Scientist: Which surface of the target does the binder cover?

Colleague: An exposed strand edge and the neighboring helical face of a bacterial mobilization/transfer protein. The binder's second strand pairs with that edge, and its helix lies alongside. Structures and binding effects here are all computed predictions, not measurements.

Scientist: The target sequence is: MADSFHFSVNIISRGKGKSAVASAAYISGEKIKNEWDGVTHDYTRKEKILVKNIILPDHIPKEFNDRSTLWNKVEMAEKNSNAQLARQFIIGLPKELSLSENKNLVERYIKENLTSQGMIVDYAIHDESQDKNGNIHCHIMTIMRPINEKGEFLAKSKKEYILDEKGEKY

The starting binder is: MRRRRFRVRMSVRRVRRDDDDDDTTSLTFRIFRNDGGELTEEEREELAEAINNVFRYFTRNFVFNFDTDPSEVPEEVEFDPFDLD

Predicted complex (target, then binder):
């Protein structure tokens, strides 16, 4: 017997009509106003959000441990109407593992591969296992700009800009 | 005498929508079980380790590193996730 799972990564881009605040509100089932454009995103009716958490690298000021603050600071740091705002990861997780085991797996992945690189991460685990072909999913959002210990956003790194054959930045 | 009752097989694919500007990098992996029994605690730990190795491999080689040409990656690769290092 074989179960199939997926893992995908893409960029949340303002030029594609998306926002980091909207995405964060969605994965967390929260109501968050995007201060950049004044639009409020309300996903408080969303159900079956099993886990949601923000993980900060050690050097990051604790104010970033608030979802609205975090993603609004990201939005306001990007002035361009087509800015790349965040990376989005979507990961299918096996039913054979308990919620606690899947949470540990996800947090280990985040710490070893994402926050170790200085990224702030906002993640949520959703229970879609009752849907046809559904499973437990994890949604992960990362910042794209490094942040120093004062909470200031820095330039995007070169390796974050290599995903396009045309040489354009993300 | 410990034998894994499961195998993990990985397939990597790039999905492009509306040309190169919608560049999504994705992975599918499968868990093959030799029997239908529930996993023991040890087997669940091994499964979690295998999945972590798959995620780490994918992240380091396809998300943050461009040295691998996607057209050279087979649609499906079977590997032992404990033998990546």
């Amino acid at each position: 017997m074989a179960d199939s799972f997926h893992f995908s990564v893409n960029i949340i881009s303002r030029g594609k009509g998306k926002s980091a605040v909207a995405s964060a509100a969605y994965i967390s089932g929260e109501k968050i106003k995007n201060e950049w454009d004044g639009v409020t995103h309300d996903y408080t009716r969303k159900e079956k959000i099993l886990v949601k958490n923000i993980i900060l690298p050690d050097h990051i000021p604790k104010e970033f441990n608030d979802r609205s603050t975090l993603w609004n600071k990201v939005e306001m740091a990007e002035k361009n109407s087509n800015a790349q705002l965040a990376r989005q990861f979507i990961i299918g997780l096996p039913k054979e593992l308990s919620l606690s085991e899947n949470k540990n797996l996800v947090e280990r992945y985040i710490k070893e591969n994402l926050t170790s690189q200085g990224m702030i991460v906002d993640y949520a685990i959703h229970d879609e296992s009752q849907d046809k072909n559904g499973n437990i999913h994890c949604h992960i959002m990362t910042i794209m700009r490094p942040i120093n210990e004062k909470g200031e956003f820095l330039a995007k790194s070169k390796k974050e800009y290599i995903l396009d054959e045309k040489g354009e930045k993300y | 005498m410990r034998r894994r009752r499961f195998r993990v097989r990985m397939s990597v694919r790039r999905v492009r929508r509306d040309d190169d500007d919608d560049d999504t990098t994705s992975l599918t992996f499968r868990i093959f079980r030799n029997d239908g029994g529930e996993l023991t605690e040890e087997e669940r730990e091994e499964l979690a380790e295998a999945i972590n190795n798959v995620f780490r491999y994918f992240t380091r080689n396809f998300v943050f590193n461009f040295d691998t040409d996607p057209s050279e990656v087979p649609e499906e690769v079977e590997f032992d996730p404990f033998d990546l290092d």

The first step mutates the binder: T to V at position 25, F to L at position 29, and F to P at position 66. T25 and F29 form backbone hydrogen bonds with target V9 and F5, while F66 grazes target D164. What happens?

Colleague: Predicted affinity increases, making this the baseline, the best design so far. Both backbone bonds persist, L29 still packs against F5, and P66 has no steady contact. Valine suits strands, which may help, but no mutation is tested alone.

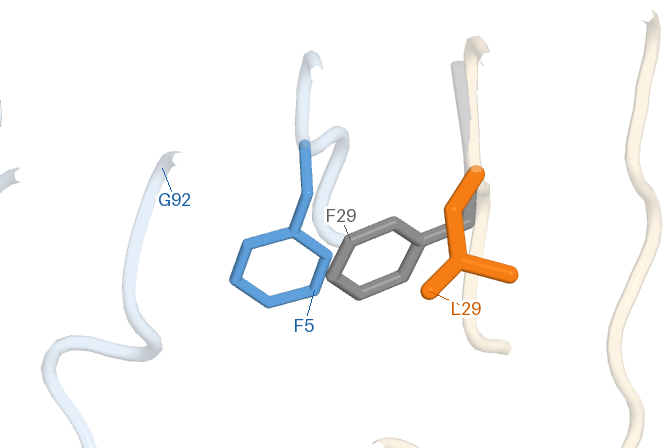
F to L at position 29 near F5 and G92, with the old side chain gray, the new one orange and target residues blue. Only one of the repeated predictions is pictured each time, with dashes for its possible hydrogen bonds; the text counts only contacts that most of the models share.

Scientist: Next come E to Y at position 49, R to I at position 60, and F to I at position 64. E49 forms a salt bridge with target R108, R60 meets target I162 and Y170, and F64 touches target R87, L114, M119 and I162.

Colleague: Computed binding goes down, so the baseline stays. Y49 only brushes R108, I60 loses contact, and I64 rests on target Q117 instead. Losing the charge pair and nonpolar packing may both matter.

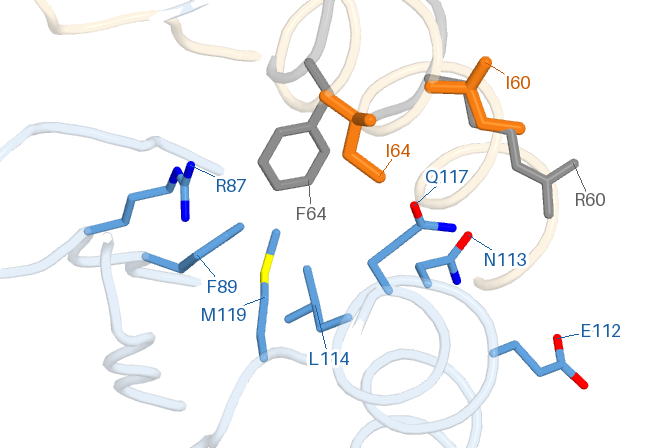
F to I at position 64 and R to I at position 60, with target residues including R87, L114 and M119.

Scientist: What about L to N at position 27, I to K at position 31, and R to K at position 33? L27 and I31 bond to the target strand's backbone and pack against its F7 and F5; R33 skims target M1.

Colleague: That is inferior by the score. The binder shifts, and none of the new residues holds a steady contact. Polar side chains probably suit those aromatic rings poorly, undoing the strand pairing.

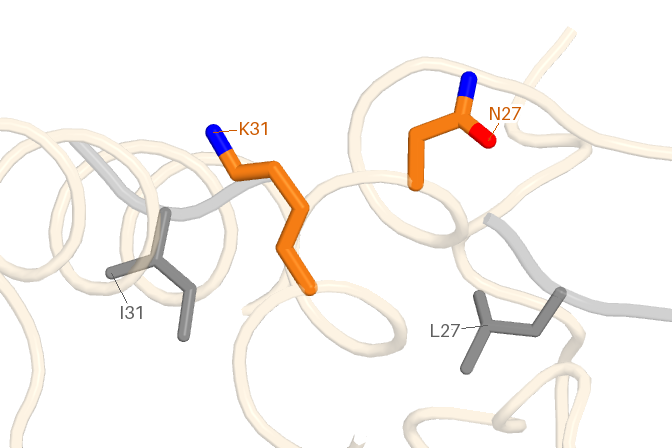
I to K at position 31 and L to N at position 27, with the old binder overlaid on the new pose.

Scientist: Take V to N at position 25, R to K at position 30, L to F at position 39, and R to S at position 60. The old residues contact target V9, S4, E96 and the I162/Y170 pair, respectively.

Colleague: The set is computed to be unfavorable. K30 and F39 keep their partners, but S60 detaches and N25 loses the backbone bond. Asparagine's low preference for strands may contribute.

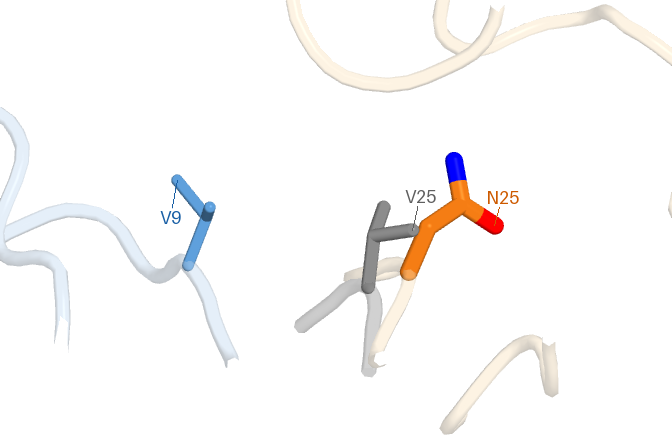
V to N at position 25 beside target V9.

Scientist: Suppose we change T to I at position 28, G to P at position 36, and N to Y at position 52. T28 grazes the target strand, G36 has no steady partner, and N52 touches target R108 and hydrogen-bonds to target E112.

Colleague: Predicted affinity is about level, and the baseline stands. I28 and P36 make only glancing contacts. Y52 adds target Y109 and N113, but binder R56 loses its salt bridge to E112, so gains and losses may cancel.

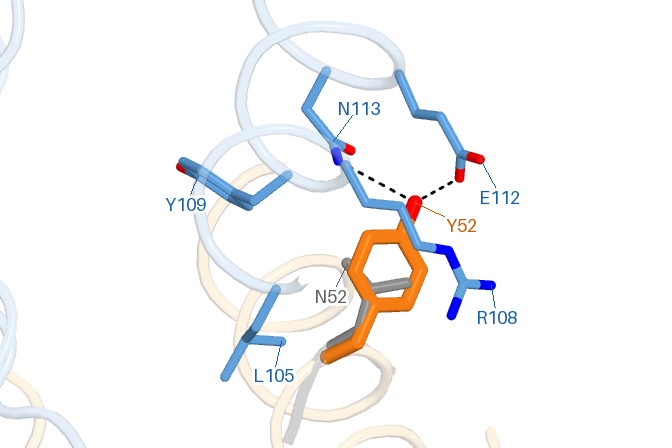
N to Y at position 52 among target L105, R108, Y109, E112 and N113.

Scientist: And L to M at position 47, T to A at position 59, and R to K at position 60? L47 skims target P94, E96 and L97, T59 hydrogen-bonds to target Y109, and R60 rests against I162 and Y170.

Colleague: Computed binding goes down sharply. M47 remains peripheral, K60 disengages, and A59 touches target N113 instead. Alanine has no hydroxyl to bond with Y109, a plausible part of the cost.

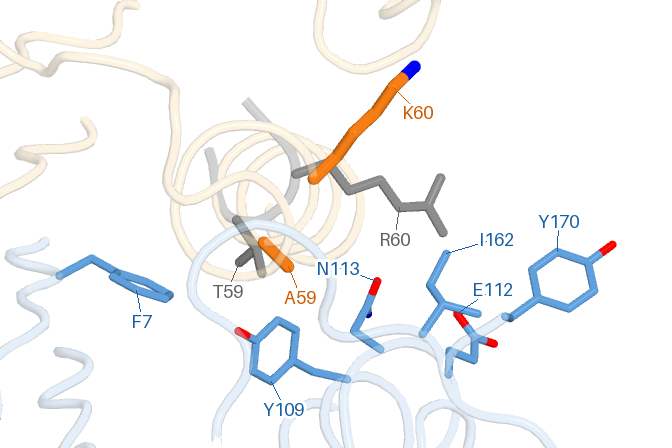
T to A at position 59 and R to K at position 60, with target residues including Y109, N113 and Y170.

Scientist: Consider D to S at position 21, R to K at position 33, R to Q at position 44, and R to L at position 56. D21 has no steady partner and R33 grazes M1, while R44 and R56 form salt bridges with target E101 and E112.

Colleague: Predicted affinity decreases. S21 stays free and K33 gains a backbone bond to target M1, but both bridges disappear. Q44 also gives up arginine's packing against target L97, which may add to the loss.

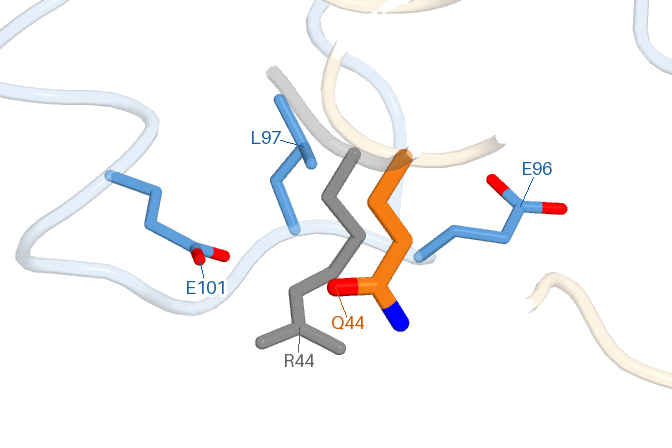
R to Q at position 44 near target E96, L97 and E101.

Scientist: How about D to E at position 21, F to L at position 32, A to P at position 48, and N to T at position 52? D21 is free, F32 touches target A2, A48 brushes target L97 and L105, and N52 meets R108 and E112.

Colleague: This is inferior by the score. E21 stays free, L32 keeps A2, and P48 meets L97, but T52 loses the E112 hydrogen bond. Proline may distort the helix, since binder R44 also loses packing.

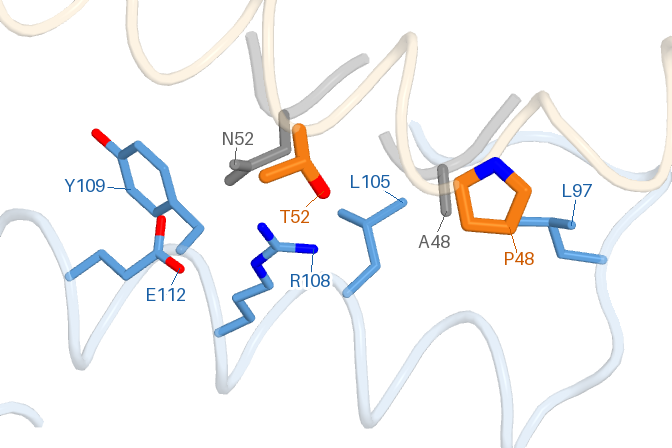
N to T at position 52 and A to P at position 48, with target residues including L97, R108 and E112.

Scientist: Now T to D at position 28, R to Q at position 30, L to V at position 47, and R to Q at position 56. T28 and L47 barely reach the target, R30 touches S4, and R56 pairs with E112 while sitting near target R108.

Colleague: Computed binding is essentially unchanged, so none is kept. D28 hydrogen-bonds to target H6, while Q30, V47 and Q56 touch little or nothing. Removing R56 sacrifices a salt bridge but relieves like-charge crowding with R108, possibly an even trade.

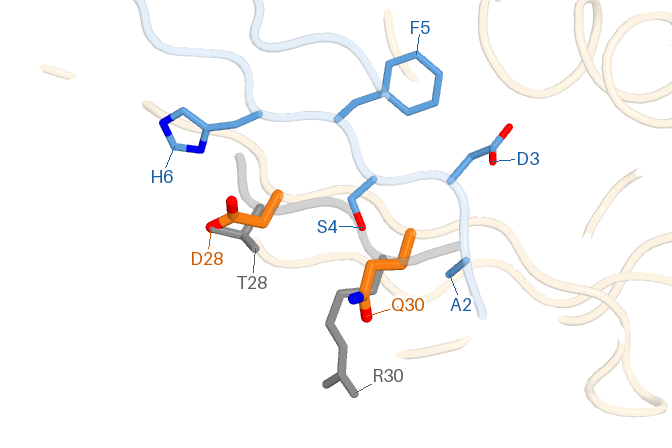
T to D at position 28 and R to Q at position 30 along target A2 through H6.

Scientist: What follows from V to T at position 25, I to M at position 31, L to H at position 47, and F to L at position 58? V25 and I31 bond to the backbone of target V9 and D3, L47 skims the P94 loop, and F58 packs against target F7.

Colleague: Predicted affinity decreases steeply. H47 touches P94 and L58 retains F7, but T25 and M31 lose their backbone bonds. The pairing seems to fray at both ends, though the responsible mutation is unclear.

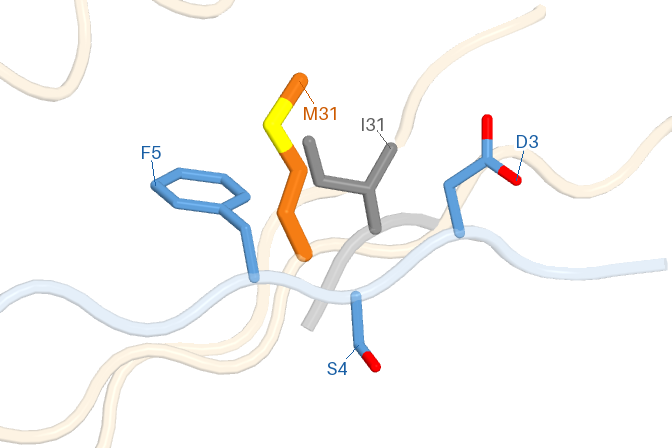
I to M at position 31 near target D3, S4 and F5, with the old binder overlaid on the new pose.

Scientist: Then there is D to P at position 22, L to M at position 29, L to F at position 39, and F to L at position 58. D22 hydrogen-bonds to target S13, L29 pairs with F5, L39 touches E96, and F58 meets F7.

Colleague: These are computed to be unfavorable. F39 and L58 keep their partners, but P22 loses the S13 bond and M29 packs against F5 without its backbone bond. Weaker strand pairing is again a possible cause.

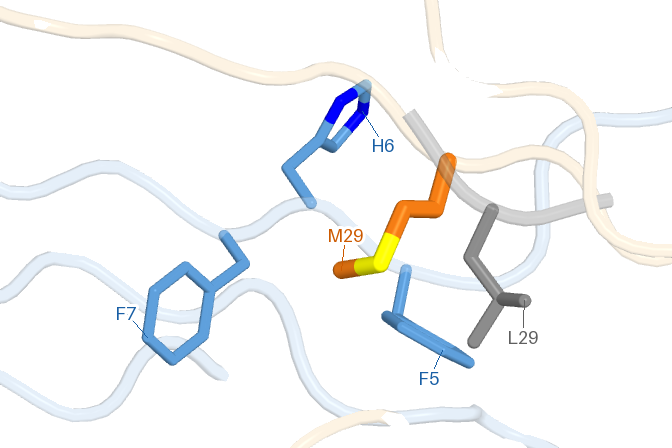
L to M at position 29 beside target F5, H6 and F7.

Scientist: What of R to Q at position 56, R to V at position 60, and F to W at position 64? R56 pairs with target E112, R60 touches I162 and Y170, and F64 covers the patch around L114.

Colleague: The score is about the same, leaving the baseline in place. Q56 loses the bridge and V60 detaches, while W64 retains target R87, L114 and M119. Neither arginine seems essential in this combination.

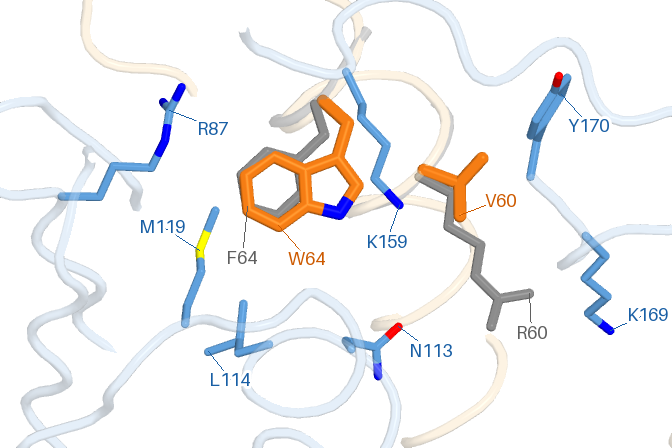
F to W at position 64 and R to V at position 60, with target residues including R87, L114, M119 and Y170.

Scientist: Take R to N at position 44, E to R at position 49, and F to I at position 55. R44 and E49 pair with target E101 and R108, and F55 sits against target F7, I91 and Y109.

Colleague: That is far inferior by the score. N44 trades its salt bridge for a hydrogen bond, R49 puts positive charge beside R108, and I55 no longer reaches I91. Repulsion and a less filled pocket probably compound.

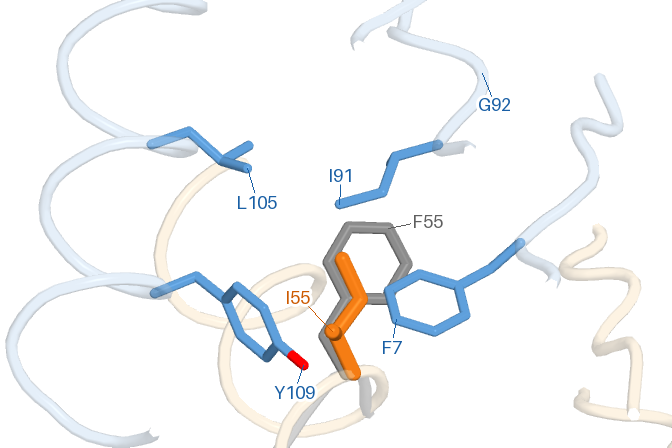
F to I at position 55 among target F7, I91, G92, L105 and Y109.

Scientist: And V to I at position 25, I to M at position 31, L to M at position 47, and F to L at position 64? V25 and I31 pair with target V9 and D3, L47 skims the P94 loop, and F64 covers the L114 patch.

Colleague: Computed binding goes up, giving a new baseline. I25 adds packing against V9, M31 keeps the D3 bond, and M47 settles against target P94 and E96. Those gains may outweigh L64's faint contacts. Both methionines appeared earlier in unfavorable sets, so context seems to matter.

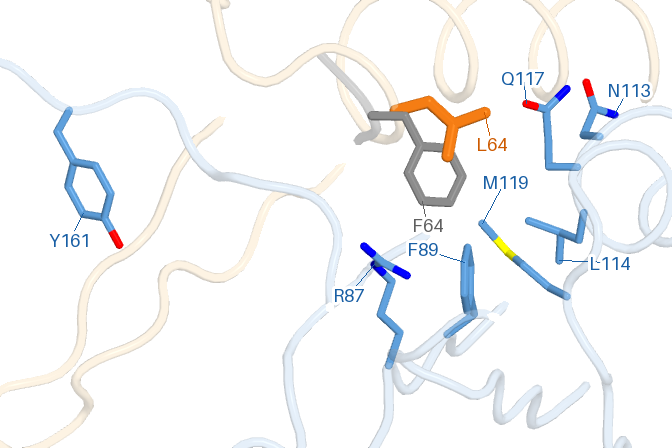
F to L at position 64, with target residues including N113, L114, Q117 and M119.

Scientist: Consider R to L at position 30, F to P at position 32, E to N at position 49, and N to G at position 52. R30 grazes target D3 and S4, F32 touches A2, and E49 and N52 both engage R108.

Colleague: Predicted affinity decreases. L30 packs against S4, but P32 barely reaches A2, N49 offers only a hydrogen bond, and G52 loses contact. A looser hold on target R108 may contribute, as may glycine's flexibility within a helix.

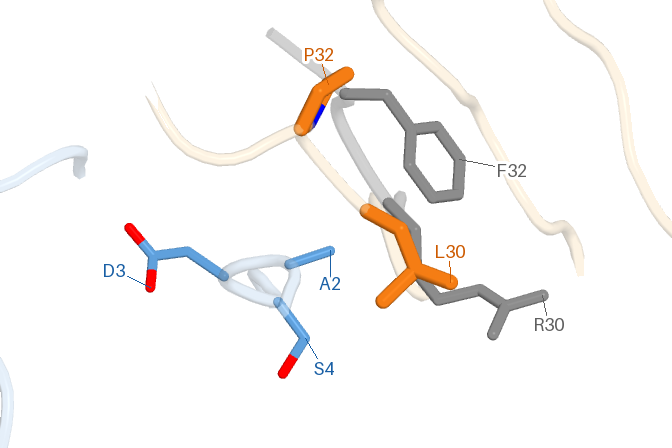
R to L at position 30 and F to P at position 32 near target A2, D3 and S4.

Scientist: Which design is best overall?

Colleague: The one combining the first and fourteenth steps, carrying I25, L29, M31, M47, L64 and P66. It is superior to the start by the score, with a confidently predicted interface.

Its sequence is: MRRRRFRVRMSVRRVRRDDDDDDTISLTLRMFRNDGGELTEEEREEMAEAINNVFRYFTRNFVLNPDTDPSEVPEEVEFDPFDLD

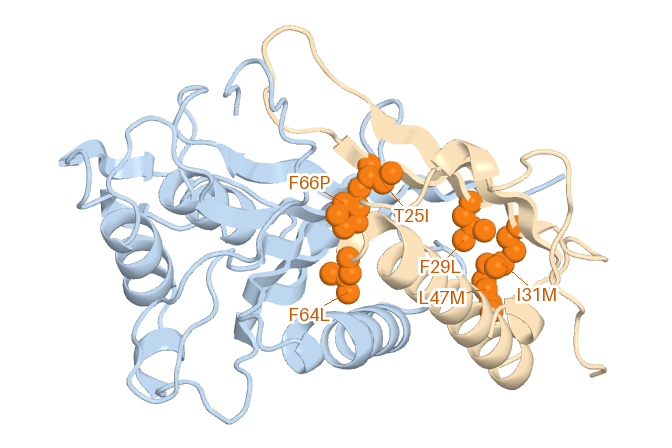
The whole final complex, with the target pale blue, the binder pale orange and side chains differing from the start as orange spheres.

Scientist: What does this target want from a binder?

Colleague: The predictions favor nonpolar residues at binder positions 25, 27, 29 and 31, with backbones paired to target V9, F7, F5 and D3. On the helix, they favor nonpolar I51, F55 and F58 over the patch formed by target F7, I91, P94 and L105, and T59's hydroxyl toward target Y109. Charges should be complementary: binder R44 against target E101, and binder E49 against target R108. Positions 56, 60 and 64 appear more tolerant.

Since mutations come in groups, individual contributions remain inferences. Still, the predictions argue against polar replacements on the strand's packing face, proline or glycine within the helix, a smaller side chain at position 55, and positive charge at position 49.